# An antibody at the arginine pair of glr3835

An arginine sits in a short helix of UPF0235 protein glr3835, from Gloeobacter violaceus, between a proline and a second arginine. The antibody Fv variants below address this site. All structures and binding outcomes here come from computation, and none has been measured.

Target sequence: MRSPLPPMPDPEAFPPGAVSVDAGGITLTVWAQPRASCSEVVGWQQNAFKVRLAAPPVEGKANAECVALIAAFFGVPRRQVSLVQGQQGRHKKIRIEAPADLLLVALQKLS

Starting antibody: VH: EVQLVQSGAEVKKPGSSVKVSCKASGYDFTASYIHWVRQAPGQGLEWIGEIFVGAGLANYNQKFKDRATLTVDKSTSTAYMELSSLRSEDTAVYYCARDDEESGYYDVADIWGQGTLVTVSS VL: DIQMTQSPSSVSASVGDRVTITCKASQGISNFLAWYQQKPGKSPKLLIYATGKLGSGVPSRFSDSGSGTDFTLTISSLQPEDFATYFCQQTYSHPFTFGGGTKVEIK

Co-folded model of the target and the binder:
């Protein structure tokens, strides 16, 4: 049984394959650009959530920064964000465990 | 030999600002969060916020967001907490504490600085 | 904010006693809770977190239990070095709030 929900963003308003929704949260396709001048969320580019990372592409550092940036963007504790695929590459799958409607609203502000 | 060493005690007037330093050694500073926690005399602990060192990304307790600023200087392995518009109720010991990615202790502070007493006299 | 209610505020006990301290969250926090020990004039020290994960160098006489809203810290046989103040902290959501503390004193 479900209570009435607030208006939820249309999942199809996001680039194809960029956002996957399930009962526990979302999984984002993230395109990470290391060695940038600063760490920042760029927005949607080439069907991915693009971020710039100040960290070099040294094992672990860019991944830790990416997770921290995503956690800060969604306003959730670090433990709710995990790298589930793409640890060695720039294209990553990032899992965010929180109510999906809140996460999708945050993403909608980029459009 | 992991250590967090904080700056010395300060006495401040109401309305001024204080900047407490926290120098880290013995571990990879950039792959960690630094939490800031305060304790008024004879009182419990209050979380001020945290900063991810590698990118300087801070999260604040809403109570402090208009007055507190968390920063890092990676070249000196030092974190800073600045609190502005000081009031007498800000008199407390201020602690920095490490939350290290490699330890697997997410959102849990395992190593604490010695504390910095900030006294705000009216 | 999630309020953490800790009880009792103090307890008098003897060496060898079993001491139990409770911490109650104002909403469900799963098992995202940590316990800290603080001696006078010293920084807090991490004891235990996430049900059964001991901090570095923490003796096995310390244990915790609970999930959701009701949590306990147990010292199975109190030692002289255990006389201190104990705090719980929830790490479920920002701000990461602490309980008010429990002072364990010599009887």
């Amino acid at each position: 049984m479900r209570s009435p929900l607030p208006p939820m963003p249309d999942p199809e308003a996001f680039p194809p394959g960029a956002v996957s929704v399930d009962a526990g949260g979302i999984t984002l396709t993230v395109w990470a650009q290391p060695r940038a001048s600063c760490s920042e969320v760029v927005g949607w580019q080439q069907n991915a959530f693009k971020v710039r990372l100040a960290a070099p592409p040294v094992e672990g550092k860019a991944n830790a920064e990416c997770v921290a940036l995503i956690a800060a963007f969604f306003g959730v504790p670090r433990r709710q964000v995990s790298l589930v695929q793409g640890q060695q590459g720039r294209h990553k799958k990032i899992r965010i465990e929180a109510p999906a409607d809140l996460l999708l609203v945050a993403l909608q502000k980029l459009s | 030999e992991v250590q967090l060493v904080q700056s010395g005690a300060e006495v401040k007037k109401p309305g001024s600002s204080v900047k407490v330093s926290c120098k880290a050694s013995g571990y990879d500073f950039t792959a960690s969060y630094i939490h800031w926690v305060r304790q008024a005399p004879g009182q419990g602990l209050e979380w001020i916020g945290e900063i991810f060192v590698g990118a300087g990304l801070a999260n604040y307790n809403q109570k402090f967001k208009d007055r507190a600023t968390l920063t890092v200087d990676k070249s000196t392995s030092t974190a800073y907490m600045e609190l502005s518009s000081l009031r007498s109720e800000d008199t407390a010991v201020y602690y920095c504490a490490r939350d290290d990615e490699e330890s697997g202790y997410y959102d849990v502070a395992d190593i604490w600085g010695q504390g910095t007493l900030v006294t705000v006299s009216s | 904010d999630i309020q953490m209610t800790q009880s009792p505020s103090s307890v008098s006990a003897s060496v060898g006693d079993r001491v139990t301290i409770t911490c109650k969250a104002s909403q469900g926090i799963s098992n995202f809770l940590a316990w800290y020990q603080q001696k006078p004039g010293k920084s807090p020290k991490l004891l235990i977190y996430a049900t059964g994960k001991l901090g570095s160098g923490v003796p096995s006489r310390f244990s915790d239990s609970g999930s959701g809203t009701d949590f306990t810290l147990t010292i199975s046989s109190l030692q002289p070095e255990d006389f201190a103040t104990y705090f719980c902290q929830q790490t479920y959501s920002h701000p990461f709030t602490f309980g008010g503390g429990t002072k364990v004193e010599i009887k």

H: and L: mark the antibody's heavy and light chains, and target residues have no prefix. Numbering runs sequentially along each chain. Each design is built from and compared with the incumbent, the best design so far.

At the start, CDR-H2 lies against the helix bearing A64, E65, A68 and L69. CDR-H3 meets R78 and R79, while the light chain touches P77 and R79.

## The loops around R78 and R79

What does H:Y105P do in CDR-H3?

Prediction: The modelled interaction gets weaker. The tyrosine has no steady contact, whereas proline touches R79. At R78, H:D99 and H:D107 gain salt bridges and H:E101 loses one, while H:F52 leaves A64. Proline's rigidity may rearrange the loop at a net cost in this setting.

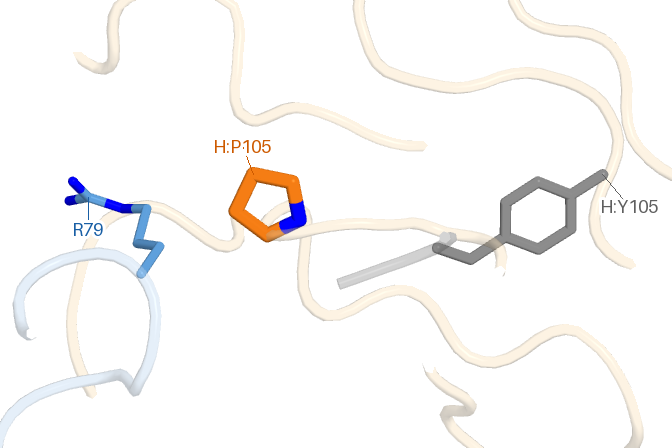
H:Y105P beside R79, with the old side chain gray and overlaid on the new pose, the new one orange and the target blue. In every panel, a dashed line is a polar contact in that particular model; the description keeps to bonds found in a majority of the models.

What happens when H:Y33F in CDR-H1, H:D107E in CDR-H3 and L:F32Y in CDR-L1 come together?

Prediction: Predicted affinity rises sharply, and this design becomes the incumbent. Without its hydroxyl, the H:33 ring meets A68 and A72 as well as R78. The longer acid at H:107 moves its salt bridge and backbone hydrogen bond from R79 to R78, while L:32 stays against R79. The pose shifts, taking H:F52 toward L69 and A72. This comparison cannot divide the credit.

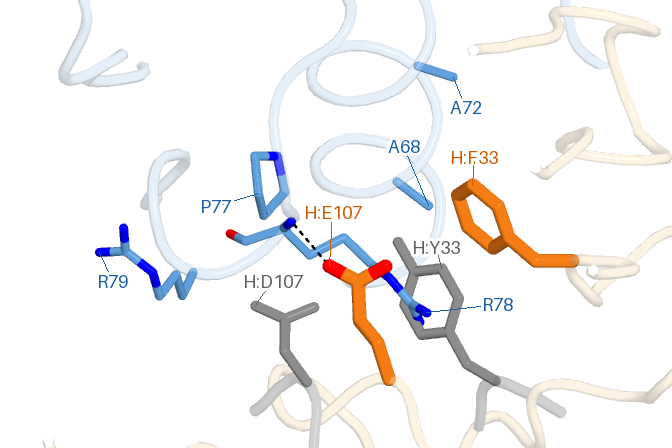
H:D107E and H:Y33F with A68, A72, P77, R78 and R79.

How does the reversal L:Y32F fare?

Prediction: Predicted affinity falls. Either ring rests on R79, but H:G104 and H:Y105 lose their contacts with R78. The hydroxyl may help position CDR-H3.

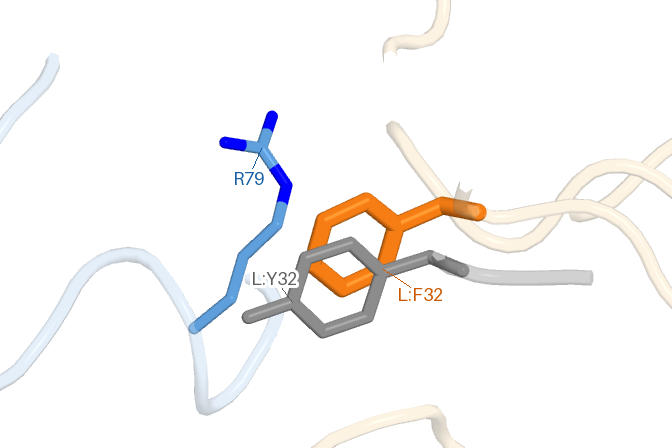
L:Y32F next to R79.

What about H:G104D in CDR-H3?

Prediction: The modelled interaction gets much weaker. Glycine's backbone hydrogen-bonds to R78, whereas aspartate finds no lasting partner. H:E101 also ends up near E65, where like charges probably repel.

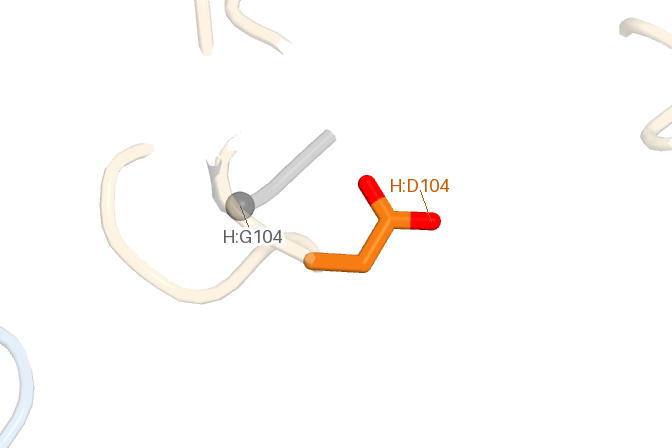
H:G104D, with no target residue near enough to draw.

## The P77 loop and its neighbours

What follows from L:H94F in CDR-L3?

Prediction: A slight rise in predicted affinity makes this the incumbent. Phenylalanine keeps histidine's contacts with V76 and P77 and adds G75, though H:F33 leaves A72. A hydrophobic ring plausibly suits this nonpolar stretch.

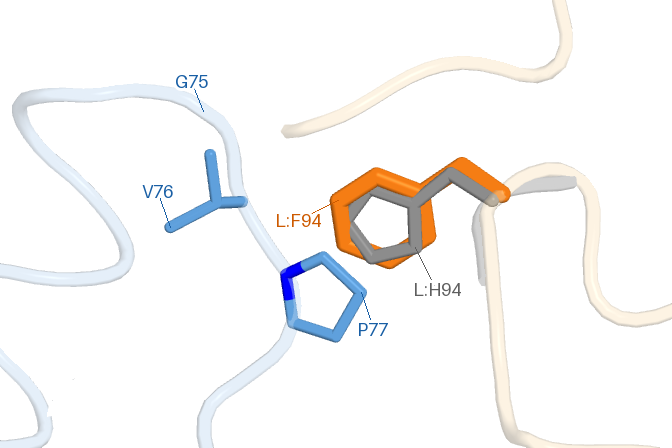
L:H94F against G75, V76 and P77.

How do H:G54L in CDR-H2, H:G104W and H:E107M combine?

Prediction: Predicted affinity falls steeply. Leucine reaches target A54 and E65, where glycine only grazes S39. Tryptophan keeps the backbone bond to R78 and adds packing on A64, A68 and R78. Methionine touches P77 and R78 but lacks glutamate's salt bridge and hydrogen bond. That loss may outweigh the extra packing, though no change is isolated.

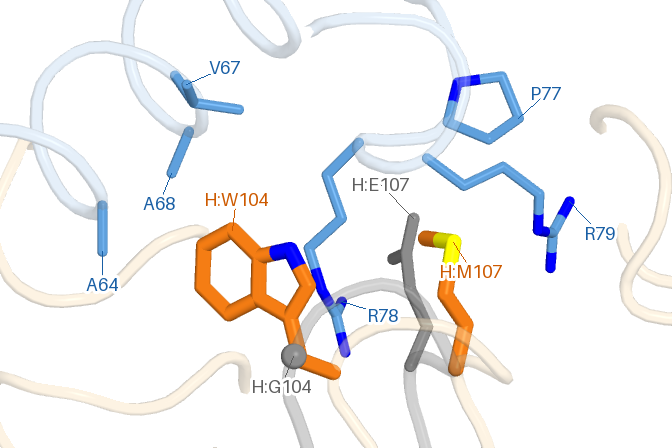
H:G104W and H:E107M among A64, A68, P77 and R78.

What if CDR-H3 takes H:E102Q, H:Y105P and H:E107D?

Prediction: The modelled interaction gets slightly stronger, and all three changes are kept. Neither residue at H:102 has a steady contact. Proline retains tyrosine's contact with R79 but not R78, and aspartate keeps only the salt bridge to R78. These contacts do not explain the gain. H:Y105P fares worse alone in the starting antibody, so its effect may depend on context.

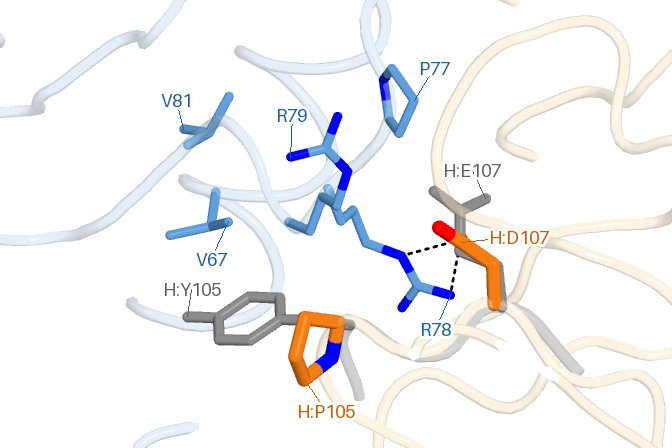
H:Y105P and H:E107D near P77, R78 and R79.

## S39 and the helix face

Does H:A55S in CDR-H2 matter?

Prediction: Predicted affinity holds about level, so alanine stays. Alanine rests on S39, while the more polar serine only brushes S39, L69 and A72. H:F52 also leaves A72, apparently at little cost.

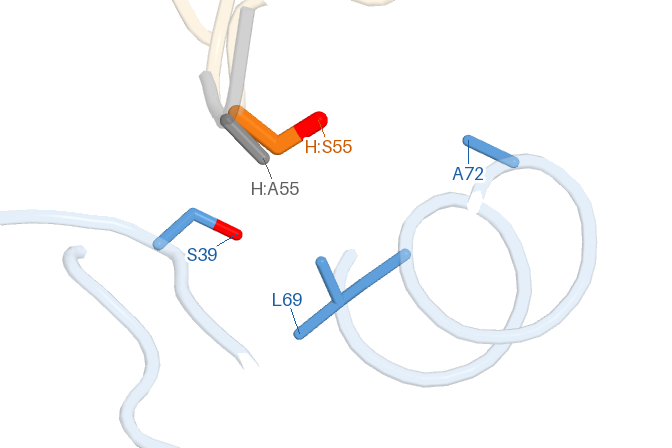
H:A55S near S39, L69 and A72.

What comes of H:F33W and H:G104E with L:Y92W in CDR-L3?

Prediction: The result is a weaker modelled interaction. H:W33 adds A72 to its contacts with A68 and R78, and L:W92 preserves tyrosine's packing and backbone bond with R79. H:104 trades a faint contact with R78 for one with A64. The contacts give no clear cause, though losing glycine's flexibility would fit the other H:104 variants.

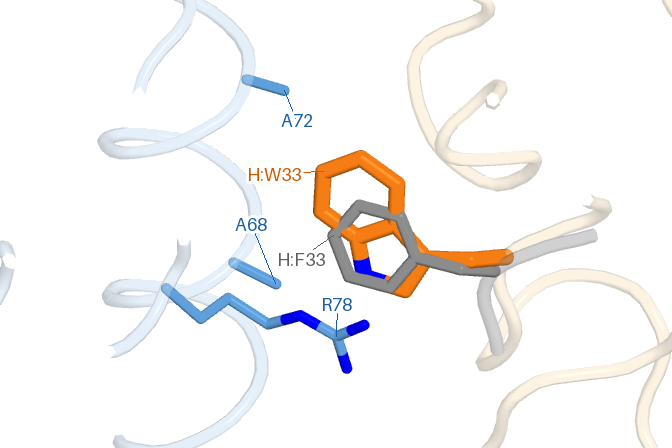
H:F33W with A68, A72 and R78.

What does the added methyl group of H:G54A do?

Prediction: The modelled interaction is essentially unchanged, and glycine remains. A glancing contact with S39 becomes a hydrogen bond between backbones. H:E101 gains a backbone bond to R78 but approaches the like-charged E65, so the effects may cancel.

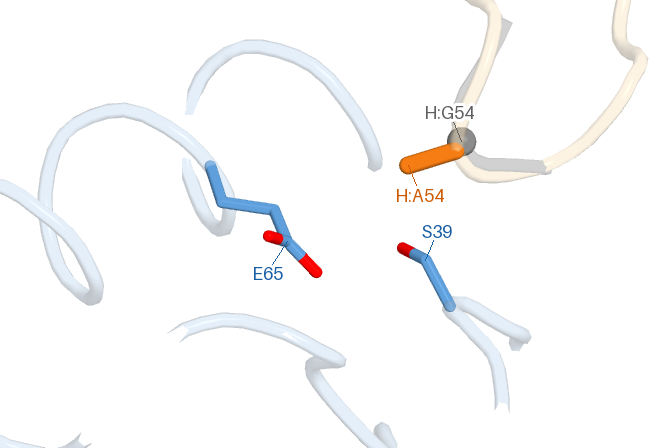
H:G54A beside S39 and E65.

## The stretch from G75 to V81

How do H:P105Q, H:D107Y and L:Y32W fare together?

Prediction: Predicted affinity hardly moves, and the incumbent stands. Glutamine keeps proline's R79 contact, adds R78 and hydrogen-bonds to the backbones of R79 and V81. Tyrosine gives up the R78 salt bridge, while L:32 remains on R79. The new bonds may offset the lost bridge.

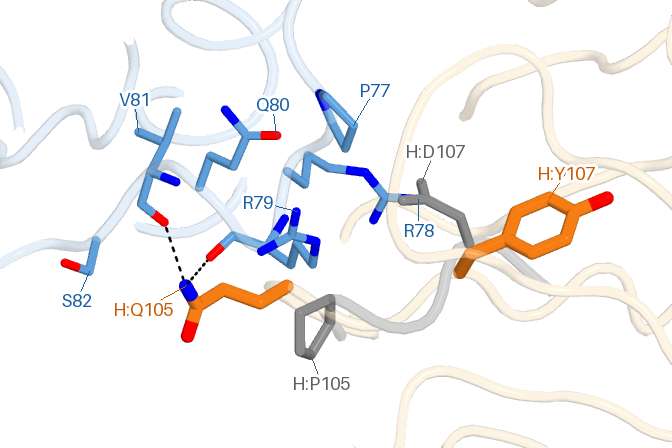
H:P105Q and H:D107Y along P77 to S82.

What is the effect of H:G54H, H:E101Q and L:F94L?

Prediction: Together they weaken the modelled interaction. Histidine lies against S39 and E65, and glutamine hydrogen-bonds to R78, both replacing residues that scarcely reach the target. The smaller leucine holds V76 and P77 but loses G75. The contacts alone do not account for the decline.

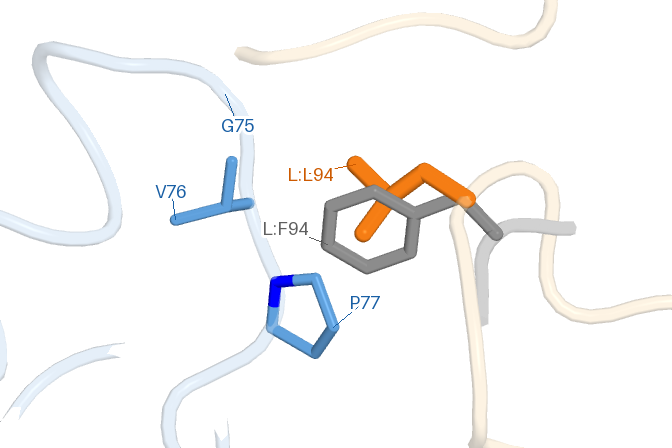
L:F94L, one of this design's changes, with G75, V76 and P77.

And L:F94L alone?

Prediction: Predicted affinity stays about the same, and phenylalanine is retained. G75 is again lost, but H:L57 gains F73, and H:F33 and H:N59 gain A72. Either hydrophobic side chain seems acceptable, which points to the heavy-chain changes as the likelier cause of the previous decline.

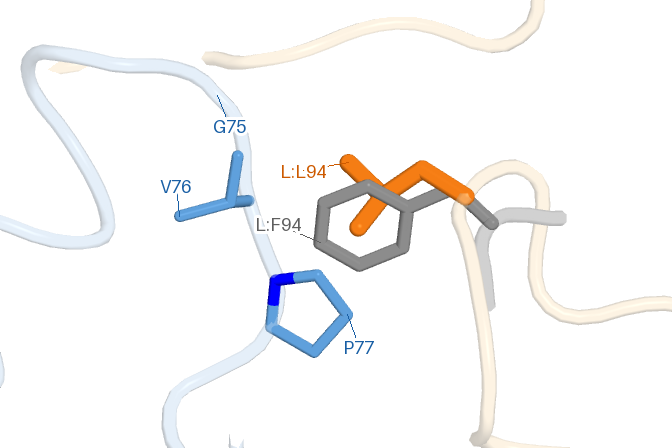
L:F94L alone, beside G75, V76 and P77.

## The arginines and the adjacent helix

What happens with H:A55V, H:D99E and L:Y92R?

Prediction: There is a large fall in predicted affinity. In the incumbent, H:A55 touches S39, H:D99 forms a salt bridge with R78, and L:Y92 holds R79. The variant's placement is too uncertain to assign contacts. An arginine near R79 could be repelled, but that is conjecture, and any of the changes may contribute.

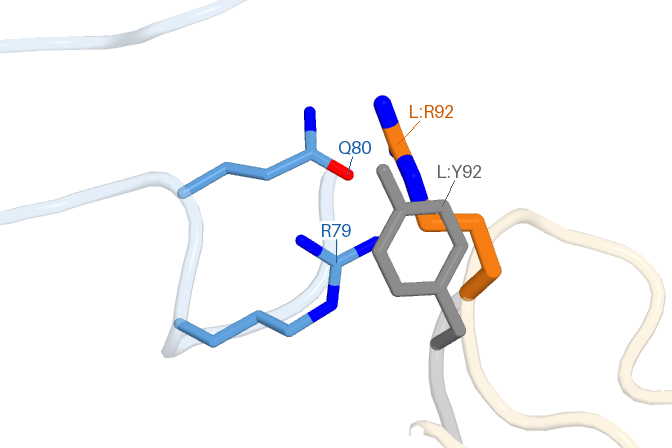
L:Y92R with R79 and Q80.

What does H:E101I do in CDR-H3?

Prediction: The modelled interaction gets stronger, giving a new incumbent. Glutamate only skims K61, A64 and R78, whereas isoleucine settles against A64, E65 and A68. It probably suits the two alanines while removing a negative charge near E65. H:Q102 now reaches K61, and H:D107 adds P77 and a hydrogen bond to the R78 backbone, although H:P105 leaves R79.

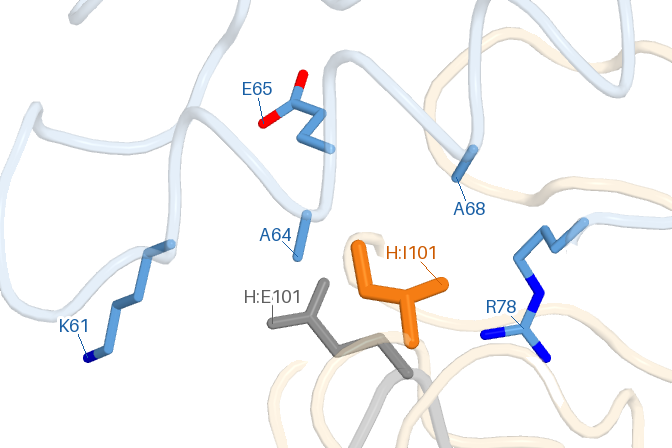
H:E101I among K61, A64, E65, A68 and R78.

## The whole interface

This last design is the best overall, with a confidently modelled interface and predicted binding far stronger than the start's. It carries H:Y33F, H:E101I, H:E102Q, H:Y105P, L:F32Y and L:H94F, with H:107 back at aspartate.

Final antibody: VH: EVQLVQSGAEVKKPGSSVKVSCKASGYDFTASFIHWVRQAPGQGLEWIGEIFVGAGLANYNQKFKDRATLTVDKSTSTAYMELSSLRSEDTAVYYCARDDIQSGPYDVADIWGQGTLVTVSS VL: DIQMTQSPSSVSASVGDRVTITCKASQGISNYLAWYQQKPGKSPKLLIYATGKLGSGVPSRFSDSGSGTDFTLTISSLQPEDFATYFCQQTYSFPFTFGGGTKVEIK

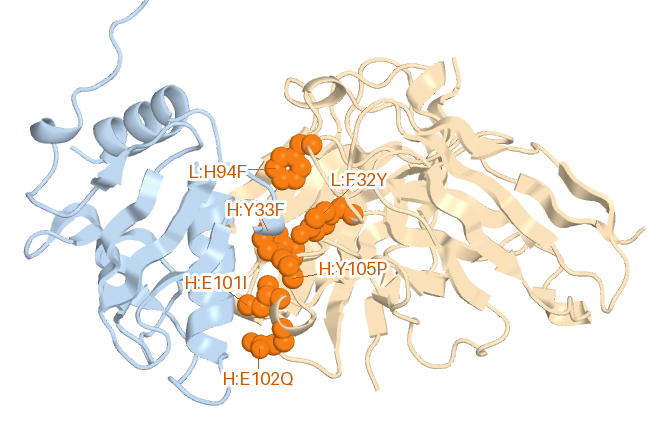
The final complex, with the target pale blue, the antibody pale orange and side chains that differ from the start as orange spheres.

The predictions favor acids at H:99 and H:107 to pair with R78, and aromatic rings at L:32 and L:92 against R79, with tyrosine preferred over phenylalanine at L:32. Around this centre they favor hydrophobic packing: H:F33, H:F52, H:L57 and H:I101 along the helix from A64 to F73, and phenylalanine or leucine at L:94, joining L:F96 on P77. Small residues suffice at H:54 and H:55.

They disfavor an acid at H:101 near E65, and every design that replaces H:G104 fares worse. Bulk at H:54 and a positive charge at L:92 also look unfavorable, though these appear only in combinations.